The target is the phosphocarrier protein HPr from an unclassified Limnohabitans: MIEHTLPVTLKLTGKAGLDPRVAAEFAMAAAQFDGDITVMCHGRTVNAKSVAQVMALGATHNDLVELHADGEHAQQAVNALIAVIQKG

The starting binder is a nanobody: EVQLVESGGGLVQAGGFLRLSCELRGSTLSRYGMAWFRQAPGKEREFVAGMSRDGDRLEFVKGRFTISRDNAKSTVYLQMSSLKPEDTAIYFCARDDGGVIVLVDGYYDYWGRGTQVTVSS

Predicted complex (target, then binder):
């Protein structure tokens, strides 16, 4: 795993973006890590650990999202969140 | 063993066009995401275009570069048009899971050796 502690940009493809089910899984995965974790879409940045905020982003198919994390395990957190999104 | 083999690079005048090819050997192309990155001298490698395993596309050089693939030939292409000197770089193809299109090179598991594109003014 290459070490990246900086923002990671990805395009949501295929299925629905961060629908309620995926948003819940996303927030639960983010909650496993103690650092600050954010997701940005449409120029809005929200707390990745909050299901309500993640859903409110309105991130859907074809949107670009940017994941940020800080702290000692920031790269692991981002990798986990990408895995949730890729699984769908 | 999985291999990615790029070809089609070369020297071209500004305003010209090239088509780069990337053949995936030792694996099934349709099950993966594919992307093109480029690296100019003294610069970090940057995302150019990508395609998810389901065929969704993202092209960062809009209107000039187009990604496509031919699953029967296990080959992904980068069609480059209206080339400019600033497009001069080594172009790499890369493979990942492809459930989404990731714009950061650290998330790709296999890389080609690259093909040089040089655009003269």
């Amino acid at each position: 795993m290459i070490e990246h502690t900086l923002p990671v940009t990805l395009k949501l493809t295929g299925k629905a973006g961060l629908d309620p089910r995926v948003a819940a899984e996303f927030a639960m995965a983010a909650a496993q890590f103690d650092g600050d974790i954010t997701v940005m879409c449409h120029g809005r940045t929200v707390n990745a650990k909050s299901v309500a905020q993640v859903m409110a982003l309105g991130a859907t198919h074809n949107d670009l999202v940017e994941l940020h994390a800080d702290g000692e395990h920031a790269q692991q957190a981002v990798n986990a969140l990408i895995a949730v999104i890729q699984k769908g | 063993e999985v291999q990615l083999v790029e070809s089609g690079g070369g020297l071209v005048q500004a305003g010209g066009f090239l088509r780069l090819s990337c053949e995936l050997r030792g694996s099934t192309l349709s099950r993966y995401g594919m992307a093109w990155f480029r690296q100019a001298p003294g610069k970090e490698r940057e995302f150019v275009a990508g395609m998810s395993r389901d065929g969704d596309r993202l092209e960062f050089v809009k209107g000039r570069f187009t990604i496509s693939r031919d699953n029967a030939k296990s080959t992904v292409y980068l069609q480059m048009s209206s080339l400019k000197p600033e497009d001069t770089a080594i172009y790499f193809c890369a493979r990942d899971d492809g459930g989404v299109i990731v714009l950061v090179d650290g998330y790709y598991d296999y890389w080609g050796r690259g093909t040089q594109v040089t655009v003269s003014s």

The site pairs a target strand, Val8 to Leu12, with a helix bearing Asn79, Ile82 and Gln86. In the binder's CDR3 loop, Ile101 and Leu103 make backbone hydrogen bonds with the strand, while Val100 and Tyr107 touch both strand and helix. CDR2 sits by the target's Lys11 and Thr13. Numbering runs sequentially along each chain, with no antibody scheme.

None of these binders has been made or tested, so every structure and outcome is a prediction. Each variant mutates the parent, the best binder so far, and its mutations carry forward only if it becomes the new parent.

The first variant changes valine 104 to asparagine and glycine 106 to lysine, and the predicted effect is negative. Val104 rests on the target's Val8, while Gly106 has no steady partner. The variant cannot be placed reliably, so its new contacts are unknown.

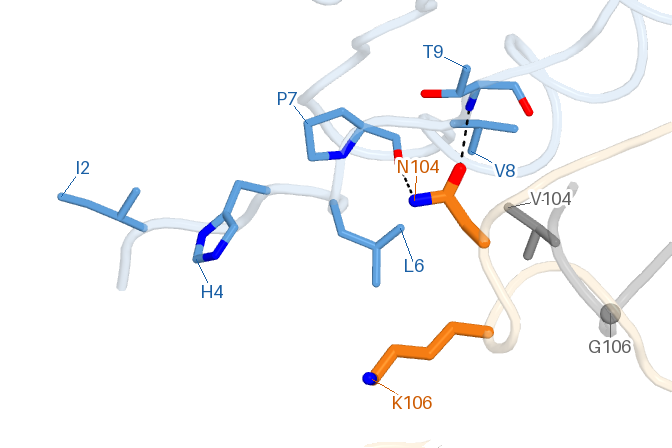
Valine 104 to asparagine and glycine 106 to lysine near target Val8, with old side chains gray, new ones orange and target residues blue. In every panel, a dashed line is a polar contact in that particular model; only those that persist from model to model count as bonds in the text.

Combining arginine 57 to threonine, valine 104 to asparagine and tyrosine 107 to serine is predicted to impair binding severely. No dependable pose emerges. Losing the tyrosine ring, which covers the target's Val8, Asn79 and Ile82, may be costly in this parent.

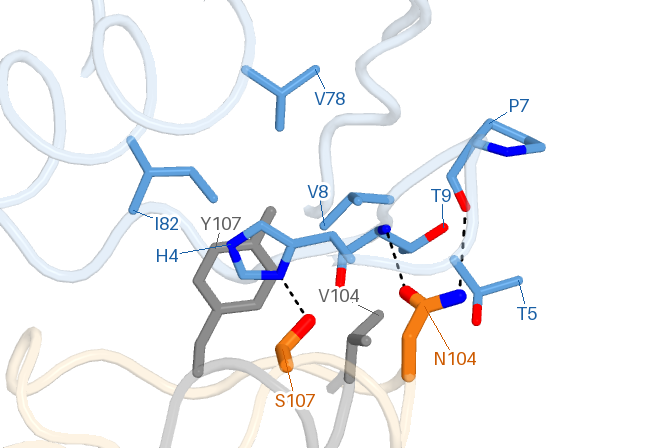
Tyrosine 107 to serine and valine 104 to asparagine near target Val8 and Ile82.

With glycine 98 to leucine and glycine 106 to lysine, the predicted effect is strongly negative. Gly98 only grazes the target's Gln86, Gly106 holds nothing, and the new pose is uncertain, so contacts do not explain the drop.

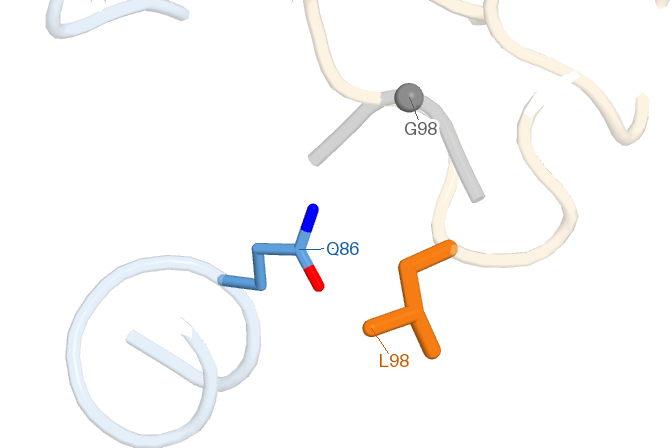
Glycine 98 to leucine, overlaid on the parent's pose near target Gln86.

Changing glycine 106 to arginine and tyrosine 107 to arginine is predicted to impair binding greatly. The placement is unclear, but adjacent positive charges may be a poor match for the target's nonpolar Val8 and Ile82, where the tyrosine lies.

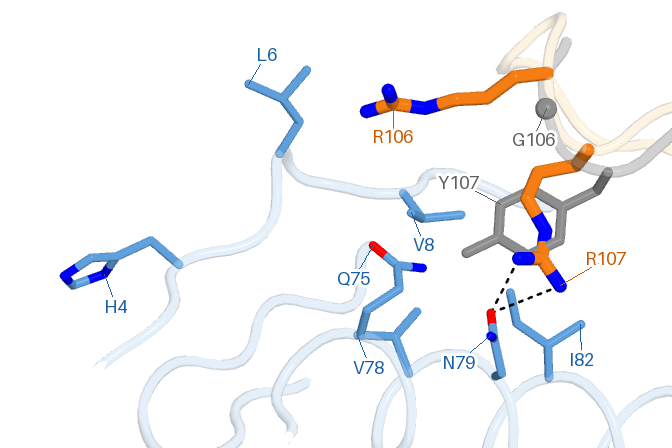
Tyrosine 107 and glycine 106 to arginine near target Val8, Asn79 and Ile82.

Valine 104 to isoleucine with tyrosine 107 to tryptophan leaves predicted binding about the same. Ile104 still touches the target's Val8. Trp107 keeps the target's Asn79 and Ile82, trading Val8 and a hydrogen bond to Gln75 for Ala83 and Gln86. Binder Asp96 and Val102 also gain helix contacts, but gains and losses appear to cancel, and the parent stays.

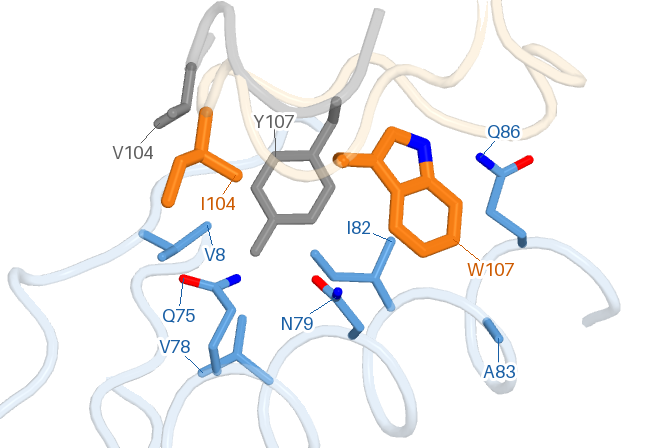
Tyrosine 107 to tryptophan and valine 104 to isoleucine near target Val8, Ile82 and Gln86.

For valine 100 to isoleucine and leucine 103 to aspartate, the predicted effect is negative, with no clear pose. Val100 fits against the target's Leu10, Leu12 and Gln86, and Leu103 against its Thr9 and Leu10. Either extra bulk or a charge could disturb this largely nonpolar packing.

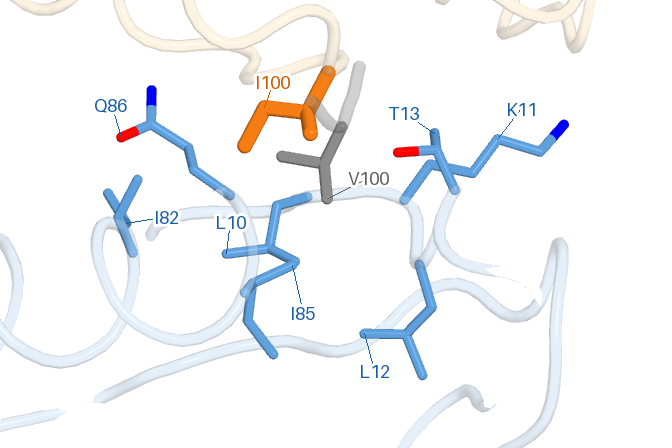
Valine 100 to isoleucine near target Leu10, Leu12 and Gln86.

Leucine 58 to aspartate plus valine 100 to aspartate is predicted to impair binding sharply. Leu58 lies against the target's Lys11, where an acid might seem welcome, but no reliable pose supports that pairing. Burying a charge beside the target's leucines at binder position 100 is a plausible cost.

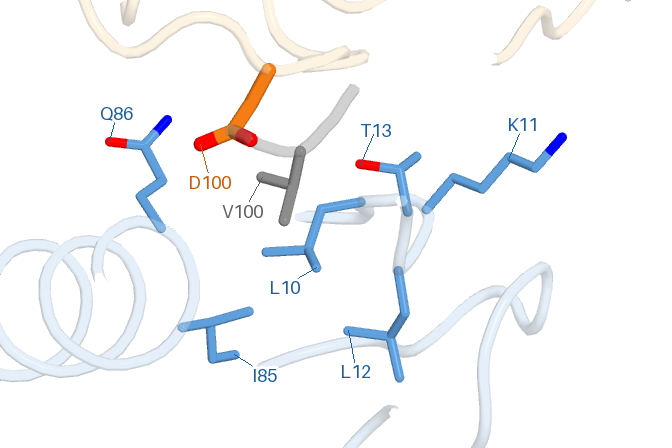
Valine 100 to aspartate, overlaid on the parent's pose near target Leu10 and Leu12.

Pairing leucine 58 to tryptophan with valine 100 to glutamine has a strongly negative predicted effect and leaves the pose unresolved. Tryptophan may crowd the target's Lys11, or even a neutral amide may be too polar for its Leu10 and Leu12.

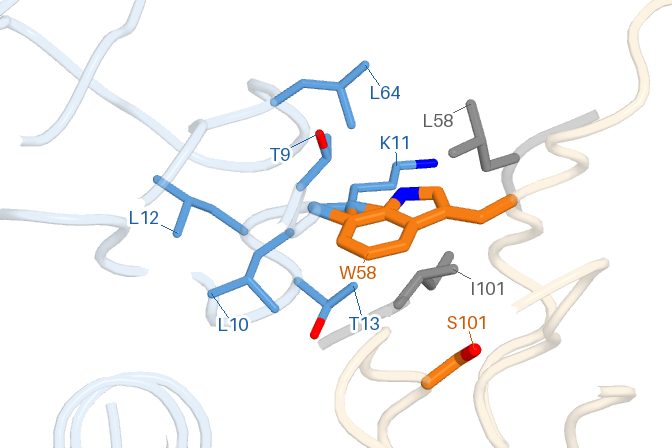
Leucine 58 to tryptophan and isoleucine 101 to serine near target Lys11 and Thr13.

Just ahead of that pairing in the run comes leucine 58 to tryptophan with isoleucine 101 to serine, also predicted to impair binding severely, with no settled pose. Serine could keep Ile101's backbone bond to the target's Lys11, but little of its packing on Lys11 and Thr13. Both variants carry Trp58, so neither isolates a cause.

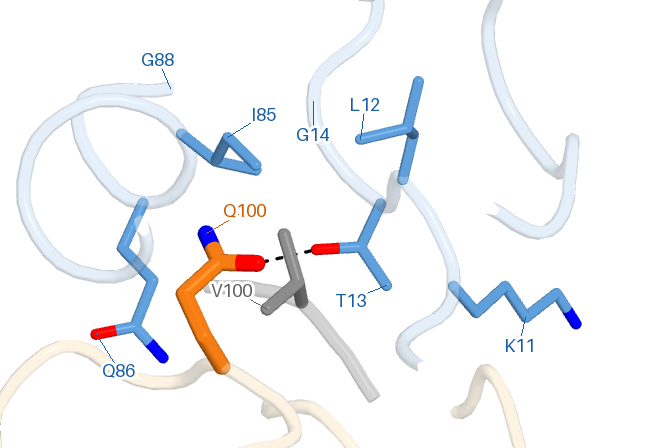
Valine 100 to glutamine near target Leu12, Thr13 and Gln86.

The predicted effect of aspartate 56 to leucine with valine 100 to lysine is strongly negative, and the placement is doubtful. Leucine's side chain cannot replace Asp56's hydrogen bond to the target's Gly14 backbone, and lysine would bring a charge toward the target's Leu10 and Leu12.

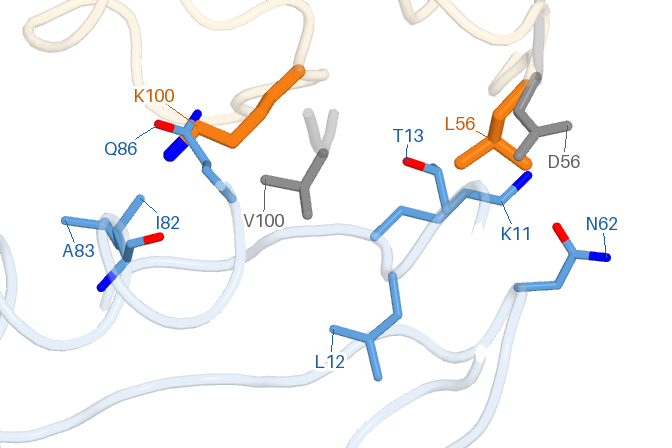
Valine 100 to lysine and aspartate 56 to leucine, overlaid on the parent's pose near target Leu12 and Thr13.

Glycine 98 to leucine with valine 104 to asparagine is predicted to improve binding, and this becomes the parent. Leu98 reaches the target's Ile82, while Asn104 exchanges packing on Val8 for a hydrogen bond to the target's Thr9 backbone. The pose shifts: binder Arg53, Val100 and Leu103 gain the target's Gln86, Ile82 and Leu64 respectively, while binder Asp56, Leu58 and Gly99 give up contacts. Each mutation fared poorly earlier alongside Lys106, so the combination seems to matter.

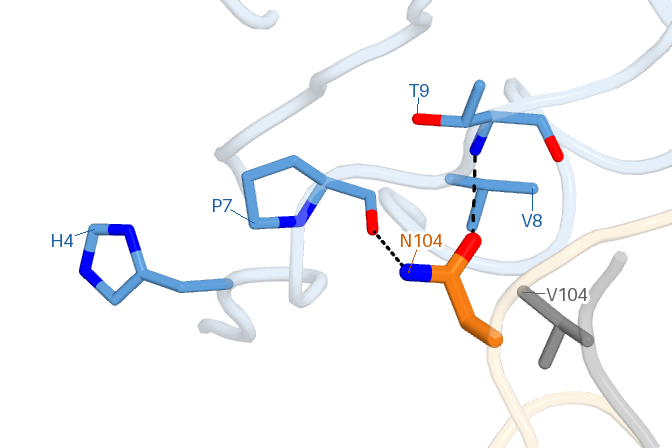
Valine 104 to asparagine near target Val8 and Thr9.

Together, leucine 98 to glycine, isoleucine 101 to glycine and leucine 103 to asparagine have a strongly negative predicted effect. The pose is no longer dependable. The removed side chains cover the target's Ile82, Lys11, Thr9 and Leu64, and a flexible glycine may also loosen the strand pairing.

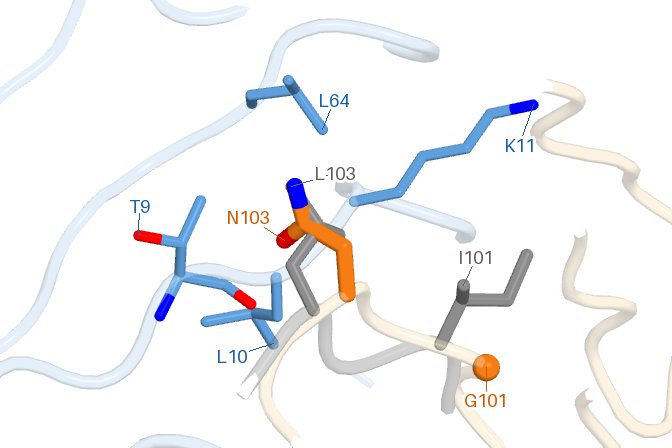
Leucine 103 to asparagine and isoleucine 101 to glycine, overlaid on the parent's pose near target Thr9 and Lys11.

For arginine 57 to threonine and glycine 106 to lysine, the predicted effect is positive, giving a new parent. Thr57 keeps the backbone hydrogen bond to the target's Lys11, and Lys106 finds the target's Leu6 where glycine had no partner. Both appeared in losing variants, so the shifted pose may be what accommodates them.

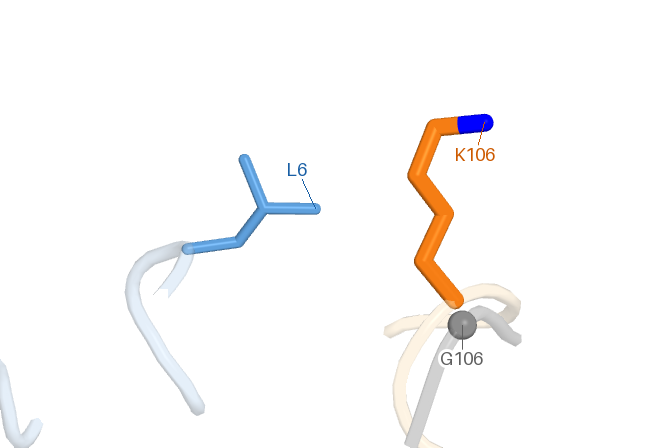
Glycine 106 to lysine near target Leu6.

Changing aspartate 97 to proline, aspartate 105 to glutamate and tyrosine 107 to serine is predicted to improve binding, and all three carry forward. Neither aspartate had a steady contact; Pro97 now meets the target's Ile2, while Glu105 remains free. Ser107 trades packing on the target's Ile82 for a hydrogen bond to His4. Binder Asn104 gains a bond to the target's Thr5 backbone, and Lys106 moves onto that residue. The ring may be dispensable now that binder Leu98 and Val100 cover Ile82.

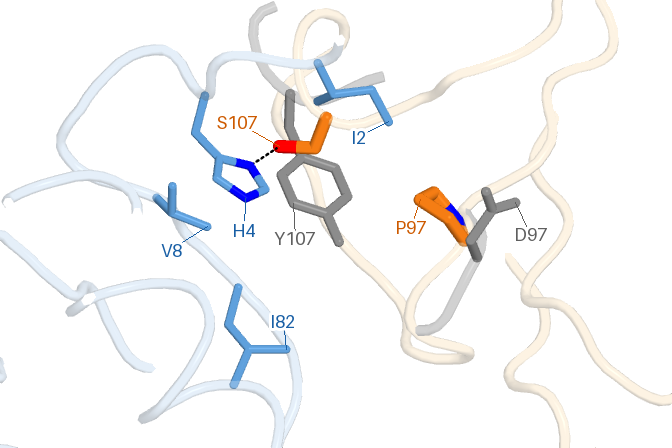
Tyrosine 107 to serine and aspartate 97 to proline near target Ile2, His4 and Ile82.

Arginine 53 to leucine with aspartate 96 to asparagine has a positive predicted effect and becomes the parent. Leu53 lies against the target's Gln86, replacing arginine's hydrogen bond, while position 96 has no steady contact either way. Nonpolar packing may help, but so might removing the aspartate's charge.

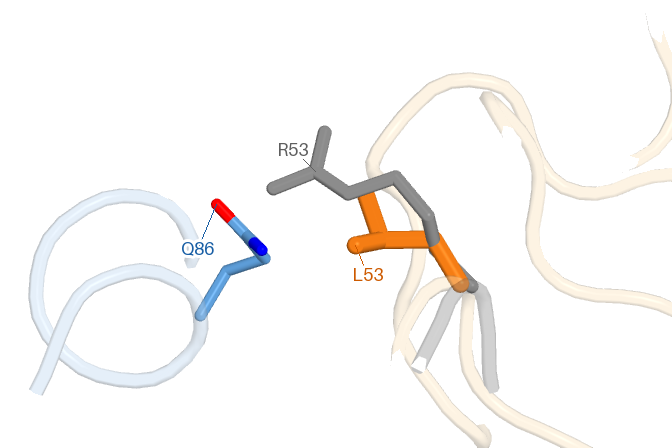
Arginine 53 to leucine near target Gln86.

Serine 52 to leucine and aspartate 56 to threonine are predicted to impair binding greatly, leaving no trustworthy pose. In the parent, Ser52 sits against the target's Thr13 and Asp56 forms a salt bridge with its Lys11. Threonine cannot supply that charge, and leucine may be too large.

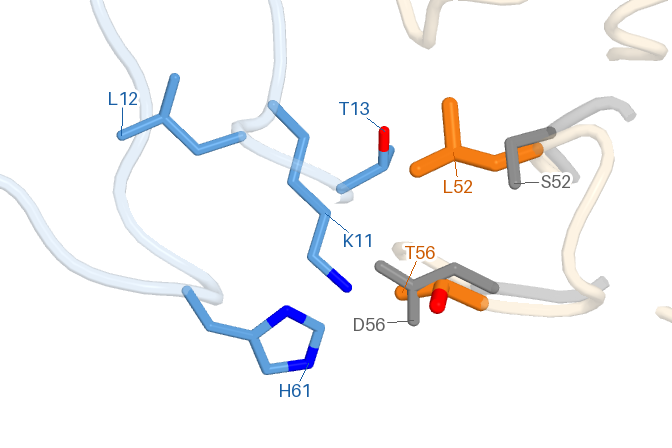
Aspartate 56 to threonine and serine 52 to leucine, overlaid on the parent's pose near target Lys11 and Thr13.

Reverting leucine 53 to arginine and leucine 98 to glycine has a roughly neutral predicted effect, so the parent stays. Arg53 still lies on the target's Gln86, while Gly98 only brushes Ile82 and Gln86. A new hydrogen bond from binder Asp54 to Gln86 may offset the lost packing.

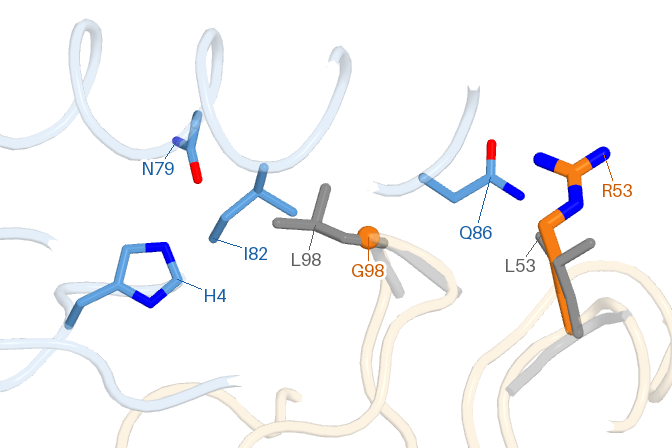
Leucine 98 to glycine and leucine 53 to arginine near target Ile82 and Gln86.

With valine 102 to phenylalanine and asparagine 104 to aspartate, the predicted effect is negative. Phe102 presses on the target's His4, Val8, Leu10 and Ile82, where valine merely skims the strand. Asp104, however, keeps the bond to the target's Thr9 backbone while losing those to Thr5 and Pro7. Aspartate lacks asparagine's side-chain hydrogen bond donor, which may outweigh the added packing.

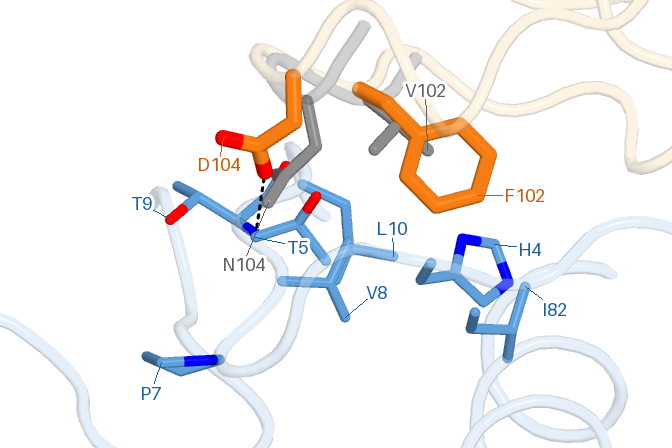
Valine 102 to phenylalanine and asparagine 104 to aspartate near target Thr5, Pro7, Val8 and Thr9.

Reverting asparagine 104 to valine and lysine 106 to glycine is predicted to impair binding severely, and the placement becomes uncertain. Valine's side chain cannot hydrogen bond to the target's Thr5, Pro7 and Thr9 backbone, and glycine removes the packing on Thr5. The loop appears to have come to rely on this grip.

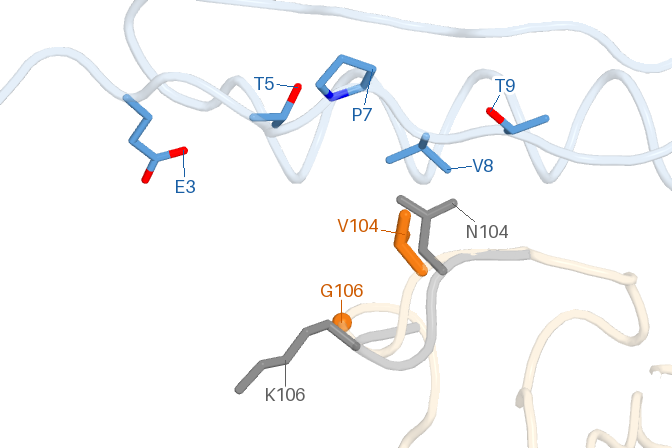
Asparagine 104 to valine and lysine 106 to glycine near target Thr5, Pro7 and Thr9.

The best design carries Leu53, Thr57, Asn96, Pro97, Leu98, Asn104, Glu105, Lys106 and Ser107. It has a confidently modelled interface and is predicted to bind far better than the start: EVQLVESGGGLVQAGGFLRLSCELRGSTLSRYGMAWFRQAPGKEREFVAGMSLDGDTLEFVKGRFTISRDNAKSTVYLQMSSLKPEDTAIYFCARNPLGVIVLNEKSYDYWGRGTQVTVSS

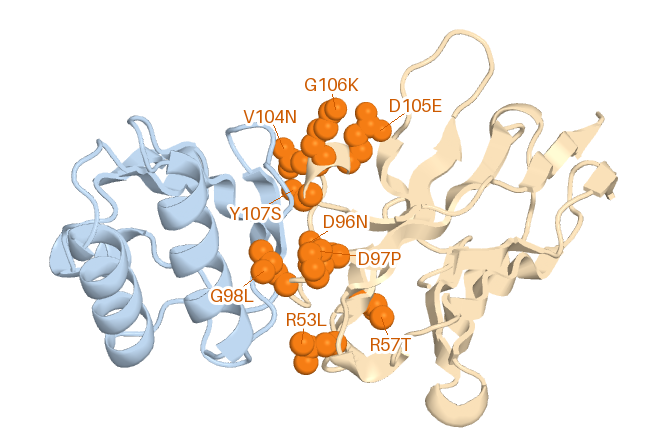
The final complex, with the target pale blue, the binder pale orange and mutated side chains as orange spheres.

Against this target, the predictions favor a CDR3 that pairs with the strand through nonpolar Ile101 and Leu103, with a compact Val100 against the target's Leu10, Ile82 and Gln86. They favor an amide at binder position 104 for bonding to the target's backbone, supported by Pro97, Lys106 and Ser107 on the target's Ile2, Thr5 and His4. In CDR2, they favor a small residue at 52 and an acid at 56 facing the target's Lys11. Leucines at 53 and 98 suit the helix, though reverting both changes little.

The predictions disfavor polar or charged residues at 100, stripping the nonpolar side chains from 101 and 103, and tryptophan or aspartate at 58. Every variant combines mutations, so these preferences are inferences. They also depend on context: Asn104, Lys106 and Ser107 all appear in losing variants before finding a place in the best design.